The target was a guanylate kinase-like domain-containing protein from an Acidimicrobiaceae bacterium: MIIVISGPGGAGKGTIVRELCEQDSKVTVSRSWTTREPRVDDKDDSYFFVDDATFNKHKDNGGFIECNDFLGSMYGTPMPDSNDERDLILEIDVSGGRQINEKLPEAILIFIDVEDPELRRRLSERGDKSSEIDKRLLEAERERKEAKELNYQIILNNDLVKATKAVNEIICKARL

The starting design was a 77-residue minibinder: QNYNEDDIDPDITEEELEEAKREHRRAYRNLARAFRVVEAGGSEEDEAASRRAYERWDRVARYLKRAMQLIREKRQQ

Here is the predicted structure of the unmutated complex.
Amino acid sequence: MIIVISGPGGAGKGTIVRELCEQDSKVTVSRSWTTREPRVDDKDDSYFFVDDATFNKHKDNGGFIECNDFLGSMYGTPMPDSNDERDLILEIDVSGGRQINEKLPEAILIFIDVEDPELRRRLSERGDKSSEIDKRLLEAERERKEAKELNYQIILNNDLVKATKAVNEIICKARL
Amino acid sequence: QNYNEDDIDPDITEEELEEAKREHRRAYRNLARAFRVVEAGGSEEDEAASRRAYERWDRVARYLKRAMQLIREKRQQ
């Protein structure tokens, strides 16, 4: 089963995904391909870093189930392993979620949200500048509207444990 | 059957929806198999077969999405 996890930067979706994978051995997360340069703070298993030629060949041969350009770099979700029976989480933006909704209509779409006052507080504590926070809040509102149009299931992350439990309940219910 | 979304019967049944779901899964498995051949050092003909499998999978996916929308609308009446 495919589960899309989207949400604004700072909403805590990465932490929720990590917790789900630790709590449920039937759940795993997709490792995206990217053409951006690796950073010092990238975890060893964050991305498959590839050059443009390798990415475009894989894309042209139908190897990605969704692709996006972001700030001059390409990002793609590789085709899931048909031999892996685990539920697969795609941690991608709402634009990628739209592509999944079109290609995998049975996929579950979950949006991890936080209300603007709390999101501003979290981004400020992270050290983001006020002007960058304003841009992120504007983007969060745009994504929130698009998620509603796509019938995403919305989960407010006011409490990490409760939000993680809510996502897990959605997954378990969809298993039948 | 072609599974073209433009040809869908607006009176599609629950049984026809479940058949479309099965065909979408079959089309994905066929694509995954064809793409694995390409990854293993496939020919230009293998690459073309993978592209055809992708096109069918994409077409069936669009049909399935429309079928799910029509059934959802019926359930809400």

The site ran from the target's His58, Asn61, Gly62 and Gly63, across Ile65 and the Met79–Ser82 loop, to a helix ending at Lys103 and the loop of Leu104, Pro105 and Glu106. Two binder helices covered it. On the first, Lys21 and Arg25 met the target's Glu106, Tyr28 lay against Met79, and Phe35 sat over the glycines. On the second, Tyr54, Trp57, Asp58 and Ala61 gathered around the target's Lys103, while Leu64, Lys65 and Met68 covered Pro105.

All structures and binding effects here were computed, and would need confirming by experiment. Each variant was made from the baseline, the best design up to that point, and compared with it.

## Arg36→Gln

With Arg36→Gln, on the first helix, predicted binding was improved. The arginine had only grazed the target's Ser82 and Asn83, whereas the shorter, neutral glutamine hydrogen-bonded to Ser82, probably a better fit to this polar loop. Nearby, binder Tyr28 exchanged its hydrogen bond to the target's Pro80 backbone for packing against Pro80 and Leu104, and binder Ala32 reached Met79 as Phe35 left it. Gln36 entered the baseline.

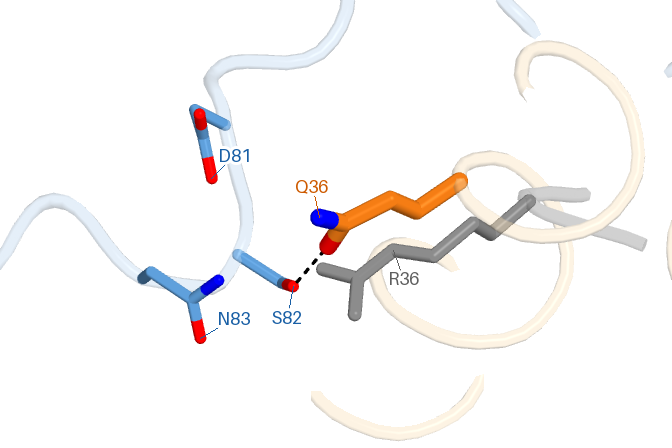
Arg36→Gln beside target Asp81, Ser82 and Asn83, with the old side chain gray, the new one orange and the target's residues blue. Dashes in these pictures mark polar contacts in a single prediction; the text goes by what most predictions agree on, which may be fewer bonds.

## Arg25→Ser and Val38→Ile

Pairing Arg25→Ser with Val38→Ile gave a large predicted loss. Serine, short and uncharged, could not replace the arginine's salt bridge to the target's Glu106 and made no lasting contact. At the other end of the first helix, isoleucine rested on the target's Asn61 as valine had. The missing bridge was the likelier cause, though the replacements were never separated.

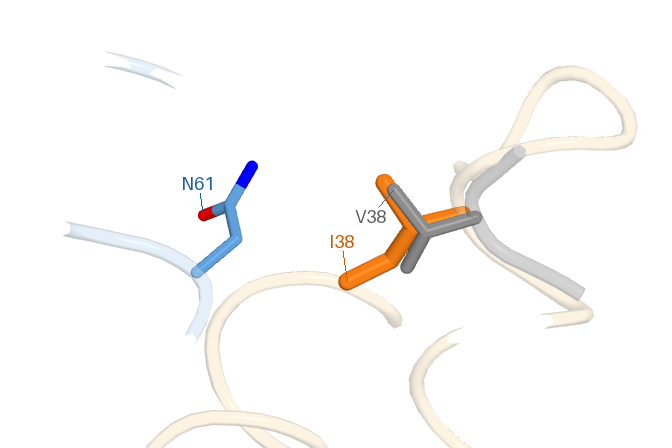
Val38→Ile beside target Asn61.

## Ala61→Glu

Predicted affinity decreased sharply with Ala61→Glu, on the second helix. The alanine had sat against the target's Lys103, and the variant could not be placed reliably on the target. A glutamate might seem a natural partner for lysine, but this spot probably had too little room for a long, charged side chain.

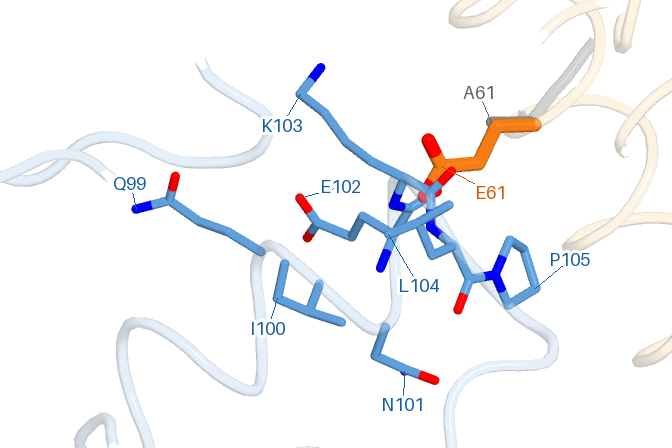
Ala61→Glu, overlaid on the earlier design's pose, with target residues Gln99 through Pro105.

## Leu64→Asp

The Leu64→Asp variant was far inferior by the score. Leucine had covered the target's Pro105 from the second helix, and aspartate hardly reached it. A proline ring offers a nonpolar face, poorly matched by a carboxylate. Binder Lys21, His24 and Tyr28 also lost packing contacts, and the gains elsewhere, including a salt bridge from binder Lys65 to target Glu102, evidently did not compensate.

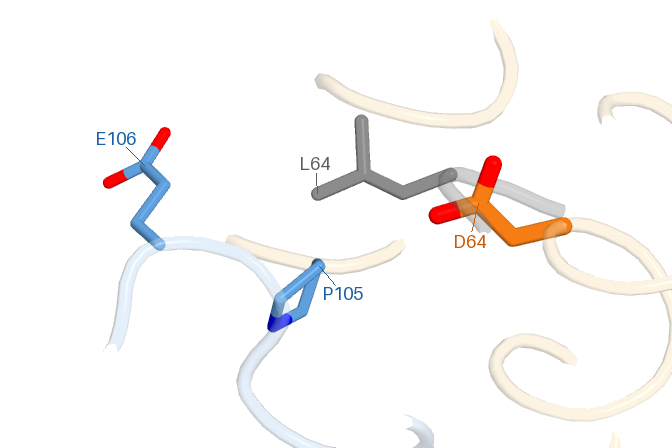
Leu64→Asp near target Pro105 and Glu106.

## Tyr28→Arg and Asp58→Arg

Together, Tyr28→Arg and Asp58→Arg reduced predicted binding. The tyrosine had filled a nonpolar patch made by the target's Ile65, Met79, Pro80 and Leu104, which arginine only skimmed. On the second helix, the aspartate's salt bridge to target Lys103 gave way to two neighbouring positive charges. Binder Gln36 lost its hydrogen bond as well. Either replacement could have accounted for the loss.

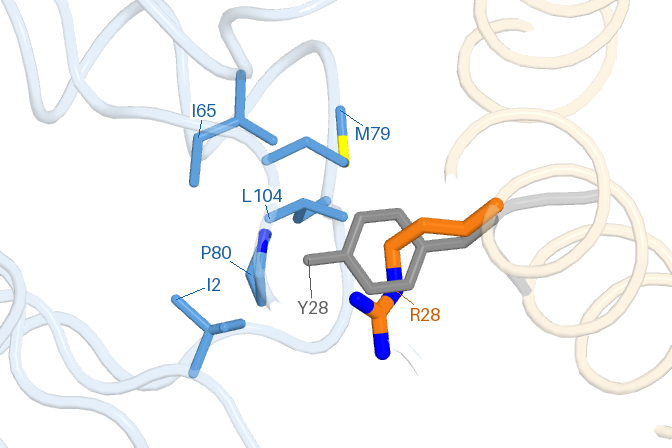
Tyr28→Arg with target Ile2, Ile65, Met79, Pro80 and Leu104.

## Phe35→His and Ala61→Glu

Combining Phe35→His with Ala61→Glu brought a large decrease in predicted affinity. The phenylalanine had spread over the target's His58, Asn61, Gly62 and Gly63, but the variant had no dependable binding mode in which to examine the histidine. Since Glu61 alone had done similar damage, this said little about position 35.

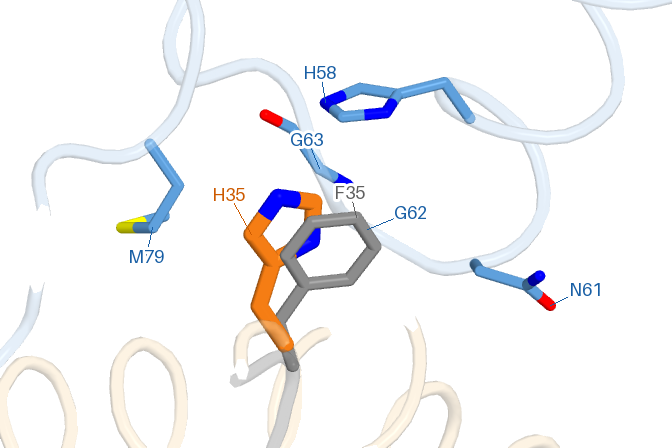
Phe35→His, superposed on the earlier design's pose, with target His58, Asn61, Gly62, Gly63 and Met79.

## Ala61→Trp and Leu64→Phe

Predicted binding was greatly reduced when Ala61→Trp accompanied Leu64→Phe. The original residues had fitted against the target's Lys103 and Pro105, and with two aromatic rings in their place the position of the binder became uncertain. Crowding was a plausible reason, although neither ring could be blamed individually.

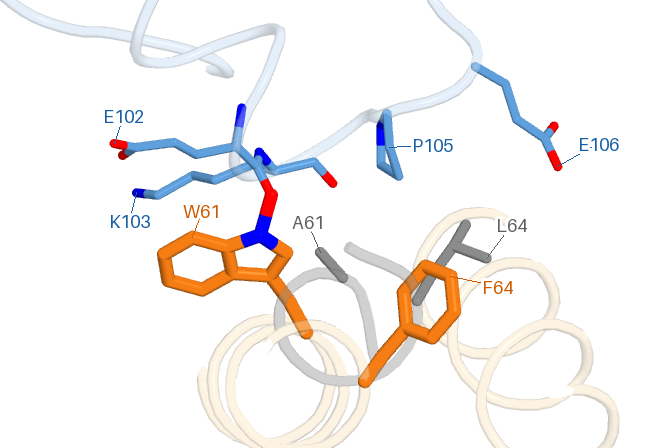
Ala61→Trp and Leu64→Phe near target Glu102, Lys103, Pro105 and Glu106.

## Arg72→Lys

Arg72→Lys left predicted binding essentially unchanged. The arginine, late in the second helix, had no persistent partner, and lysine merely brushed the target's Asn151. Exchanging one positive side chain for another at the margin apparently mattered little, and the baseline kept Arg72.

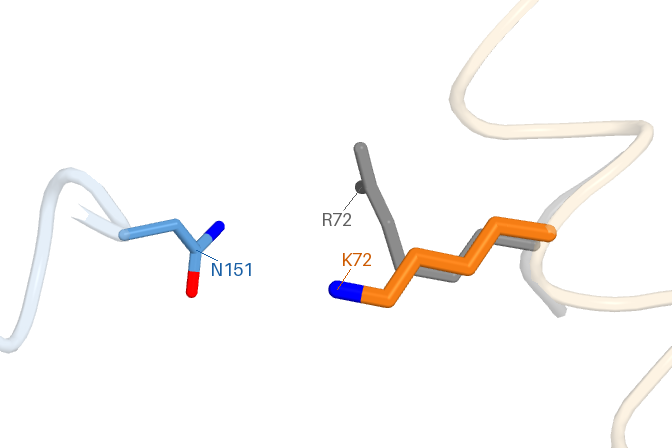
Arg72→Lys near target Asn151.

## Lys21→Ala

For Lys21→Ala, on the first helix, the result was a predicted loss. Lysine had lain along the target's Glu106, which alanine could scarcely reach. Although no salt bridge had been modelled there, the lysine's length and positive charge probably both suited this acidic neighbour.

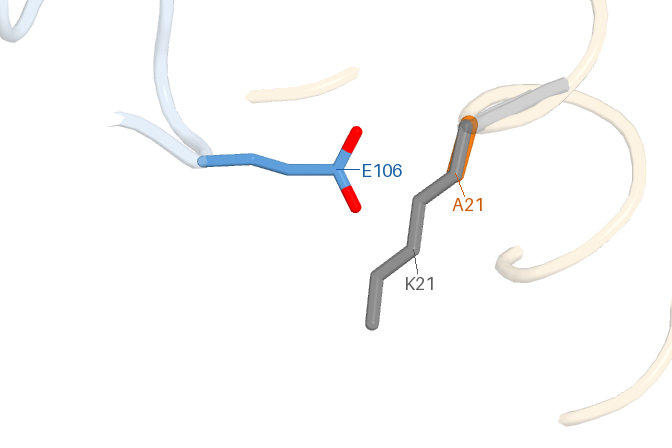
Lys21→Ala beside target Glu106.

## Lys21→Asp

With Lys21→Asp, predicted affinity decreased steeply. Contact with the target's Glu106 disappeared, and farther along the helix binder Tyr28 left Pro80 while binder Ala32 left Met79 and Ser82. That aspartate fared worse than alanine suggested that repulsion from Glu106 added to the cost of shortening the side chain.

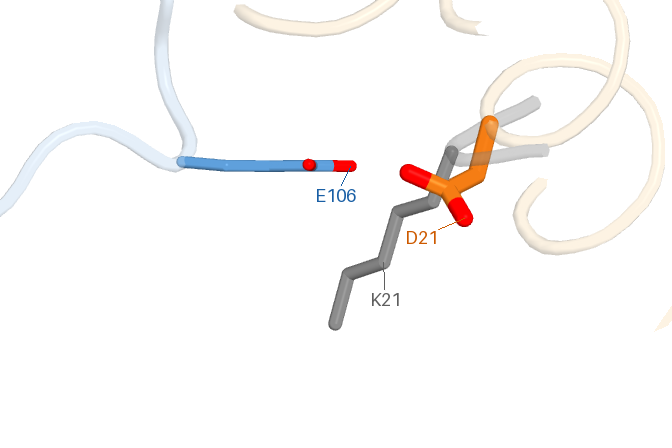
Lys21→Asp beside target Glu106.

## Leu64→Ile

Leu64→Ile produced a large predicted loss. Where leucine had rested on the target's Pro105, the isoleucine variant gave no trustworthy arrangement of the complex, so contacts could not explain the result. Isoleucine is just as nonpolar but branches nearer the backbone and favors helices less. Taken with the aspartate and phenylalanine variants, this suggested that leucine's shape mattered as well as its hydrophobicity.

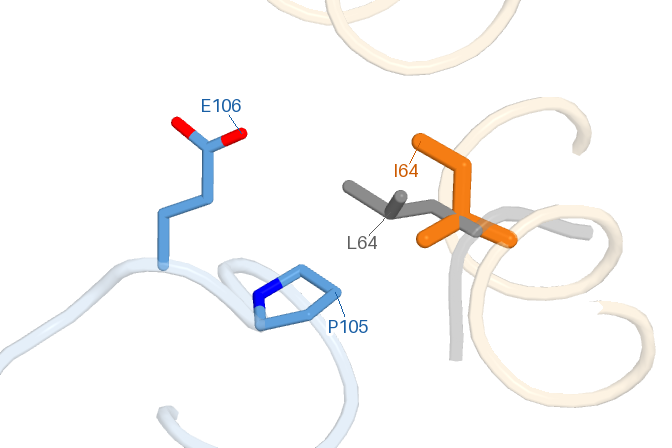
Leu64→Ile near target Pro105 and Glu106.

## Arg33→Trp and Glu39→Asn

The variant carrying Arg33→Trp and Glu39→Asn was much inferior by the score. Both positions were peripheral on the first helix: tryptophan gave up the arginine's faint contact with target Ser82, and asparagine stayed as loosely associated with target His58 as glutamate had been. Binder Tyr28 shifted from the target's Leu104 toward Ser82, and binder Ala32 lost its packing. These changes did not readily explain so large an effect.

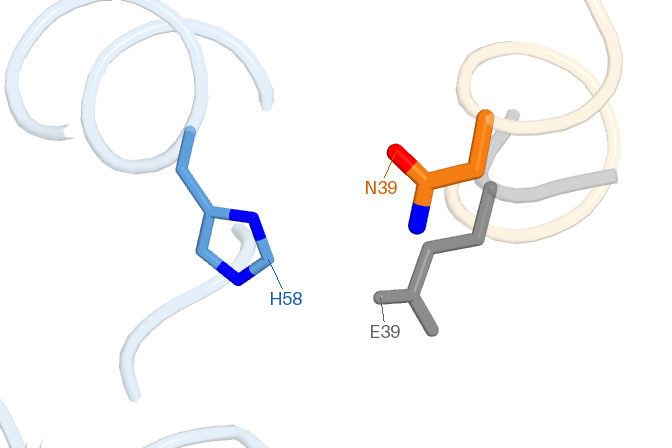
Glu39→Asn near target His58.

## Ala32→Met

Predicted affinity increased with Ala32→Met, on the first helix. Alanine had touched the target's Met79 and Ser82. Methionine contacted only Met79, but its longer, flexible, nonpolar chain plausibly covered that residue better. Binder Trp57 also reached Met79 as Leu31 drew away, and binder Tyr28 regained its hydrogen bond to the target's Pro80 backbone while leaving Leu104. Met32 joined Gln36 in the baseline.

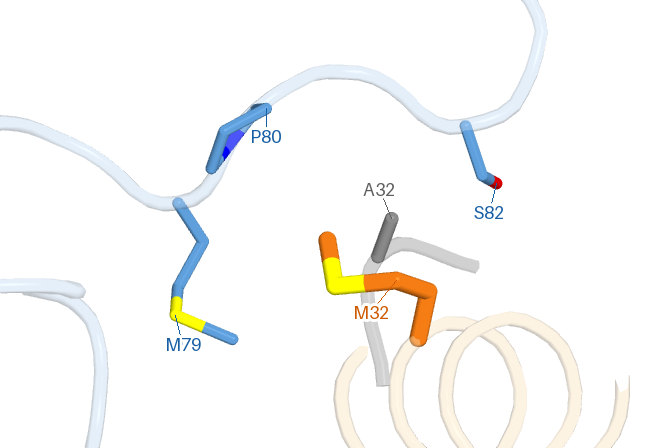
Ala32→Met with target Met79, Pro80 and Ser82.

## Ala61→Ser

Ala61→Ser reduced predicted binding. In this baseline the alanine touched both Lys103 and Pro105 of the target. Serine added a hydrogen bond to the Lys103 backbone but lost the proline. A hydroxyl must shed water to enter an interface, and the new bond may not have repaid that cost. All the variants here were consistent with a preference for a small, nonpolar residue.

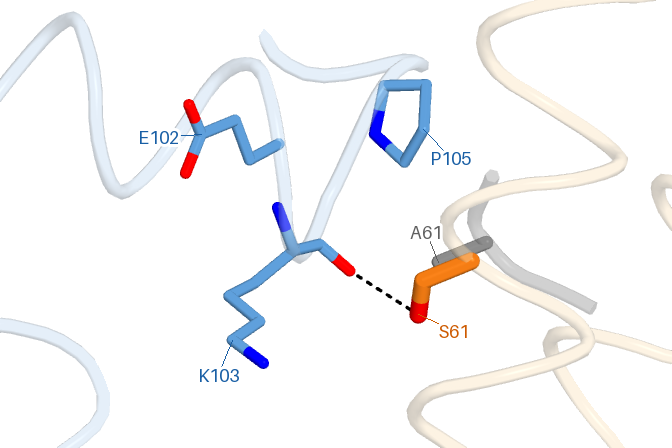
Ala61→Ser with target Glu102, Lys103 and Pro105.

## Arg29→Val and Lys65→Arg

After Arg29→Val and Lys65→Arg, predicted binding was about the same. Valine on the first helix, like the arginine before it, made only glancing contact with the target's Ser82. On the second, Arg65 kept the lysine's contact with target Pro105 and extended to Asn101 and Glu102. The wider footprint brought no net benefit in this pairing, and neither replacement was kept.

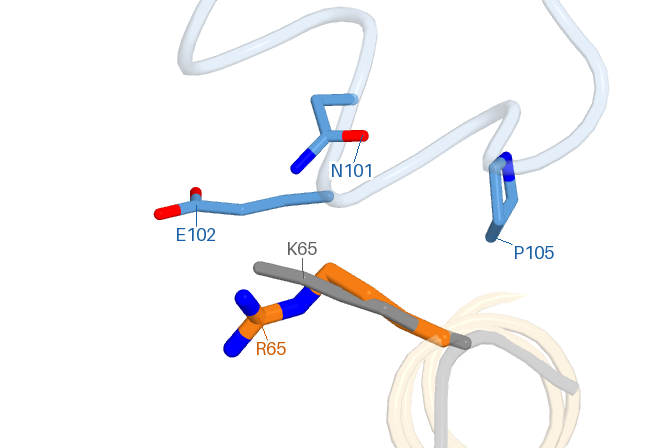
Lys65→Arg with target Asn101, Glu102 and Pro105.

## Leu31→Ala and Met32→Tyr

Making Leu31→Ala and Met32→Tyr together yielded a predicted gain. Leucine had by now retained little contact with the target's Met79, so alanine sacrificed little in losing it. Tyrosine kept Met79 and extended over Asp81 and Ser82, its ring and hydroxyl plausibly suiting a loop that is part nonpolar and part polar. Binder His24, Tyr28 and Arg29 gained contacts with target Pro105, Leu104 and Ser82, respectively. The tyrosine looked the likelier contributor, but was not tested alone. Both replacements passed into the baseline.

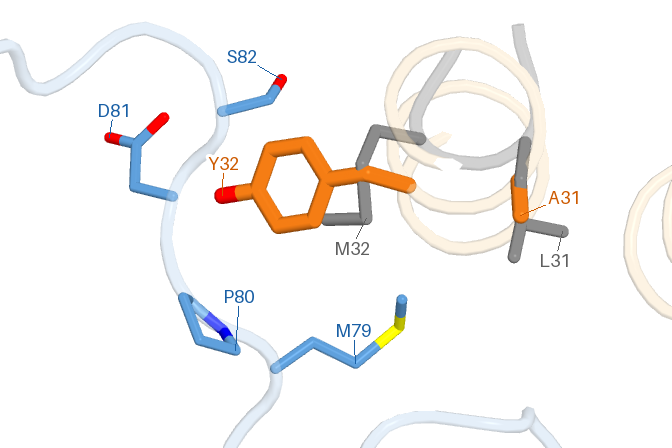
Met32→Tyr and Leu31→Ala with target Met79, Pro80, Asp81 and Ser82.

## Met68→Arg

The Met68→Arg variant was inferior by the score. Arginine preserved methionine's contacts with the target's Pro105 and Glu106 and added a hydrogen bond to the Pro105 backbone. Farther back on the second helix, however, binder Tyr54 abandoned the target's Gly62 and Met79 for a hydrogen bond to Lys103. That rearrangement, or the cost of setting a charge against the proline, may have outweighed the new bond.

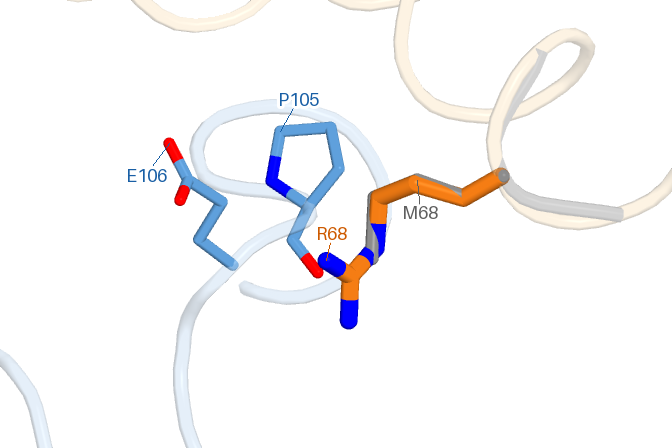
Met68→Arg with target Pro105 and Glu106.

## Phe35→Asn and Tyr54→Lys

With Phe35→Asn and Tyr54→Lys, predicted affinity hardly moved. Asparagine kept the target's Met79 but surrendered the phenylalanine's contacts with His58, Asn61 and the glycines. Lysine retained the tyrosine's packing and backbone hydrogen bond at target Gly62, though it lost Met79, and binder Glu39 settled against target His58. This end of the site seemed tolerant of losing both rings, for reasons the contacts left unclear. The baseline stayed as it was.

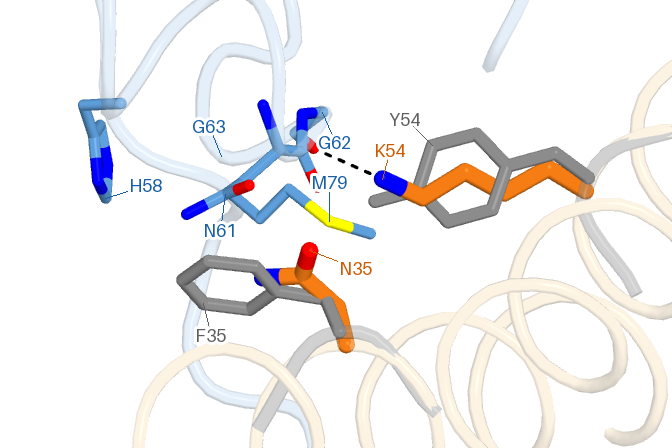
Phe35→Asn and Tyr54→Lys with target His58, Asn61, Gly62, Gly63 and Met79.

## The resulting design

The best design overall carried Leu31→Ala, Ala32→Tyr and Arg36→Gln: QNYNEDDIDPDITEEELEEAKREHRRAYRNAYRAFQVVEAGGSEEDEAASRRAYERWDRVARYLKRAMQLIREKRQQ

Its predicted binding was much improved over the start, and its interface was modelled with confidence. All the retained replacements lay on the first helix, near the target's Met79–Ser82 loop, although the hydrogen bond first made by Gln36 was no longer among the final contacts.

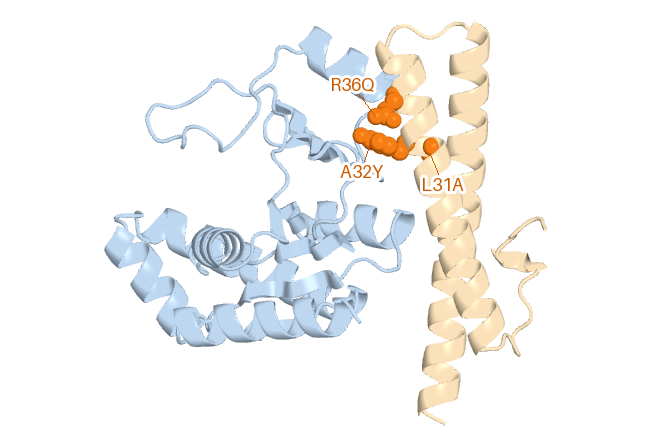
The whole final complex, with the target pale blue, the binder pale orange and the side chains that differ from the start as orange spheres.

## What the target wants from a binder

The predictions favored broad coverage of the target's Met79–Ser82 loop, with a large, uncharged residue at binder position 32 (best as tyrosine alongside Ala31) and glutamine over arginine at 36. Binder Tyr28 and Trp57 supplied aromatic packing between the target's Met79 and its Lys103–Leu104 segment, though neither was tested in isolation.

Around the target's Lys103 and Pro105, they favored a close nonpolar fit: alanine at binder position 61, leucine at 64 and methionine at 68. Beside the target's Glu106 they favored long, positive side chains, Lys21 and probably Arg25. Binder positions 29, 35, 54, 65 and 72 appeared more forgiving, at least in the combinations tried.

The changes to avoid, by these predictions, were a short or acidic residue at binder position 21, added bulk or polarity at 61, even a conservative replacement at 64, and probably a positive charge at 58, facing the target's Lys103. Extra hydrogen bonds near the target's Pro105 did not pay when they came with a loss of nonpolar packing.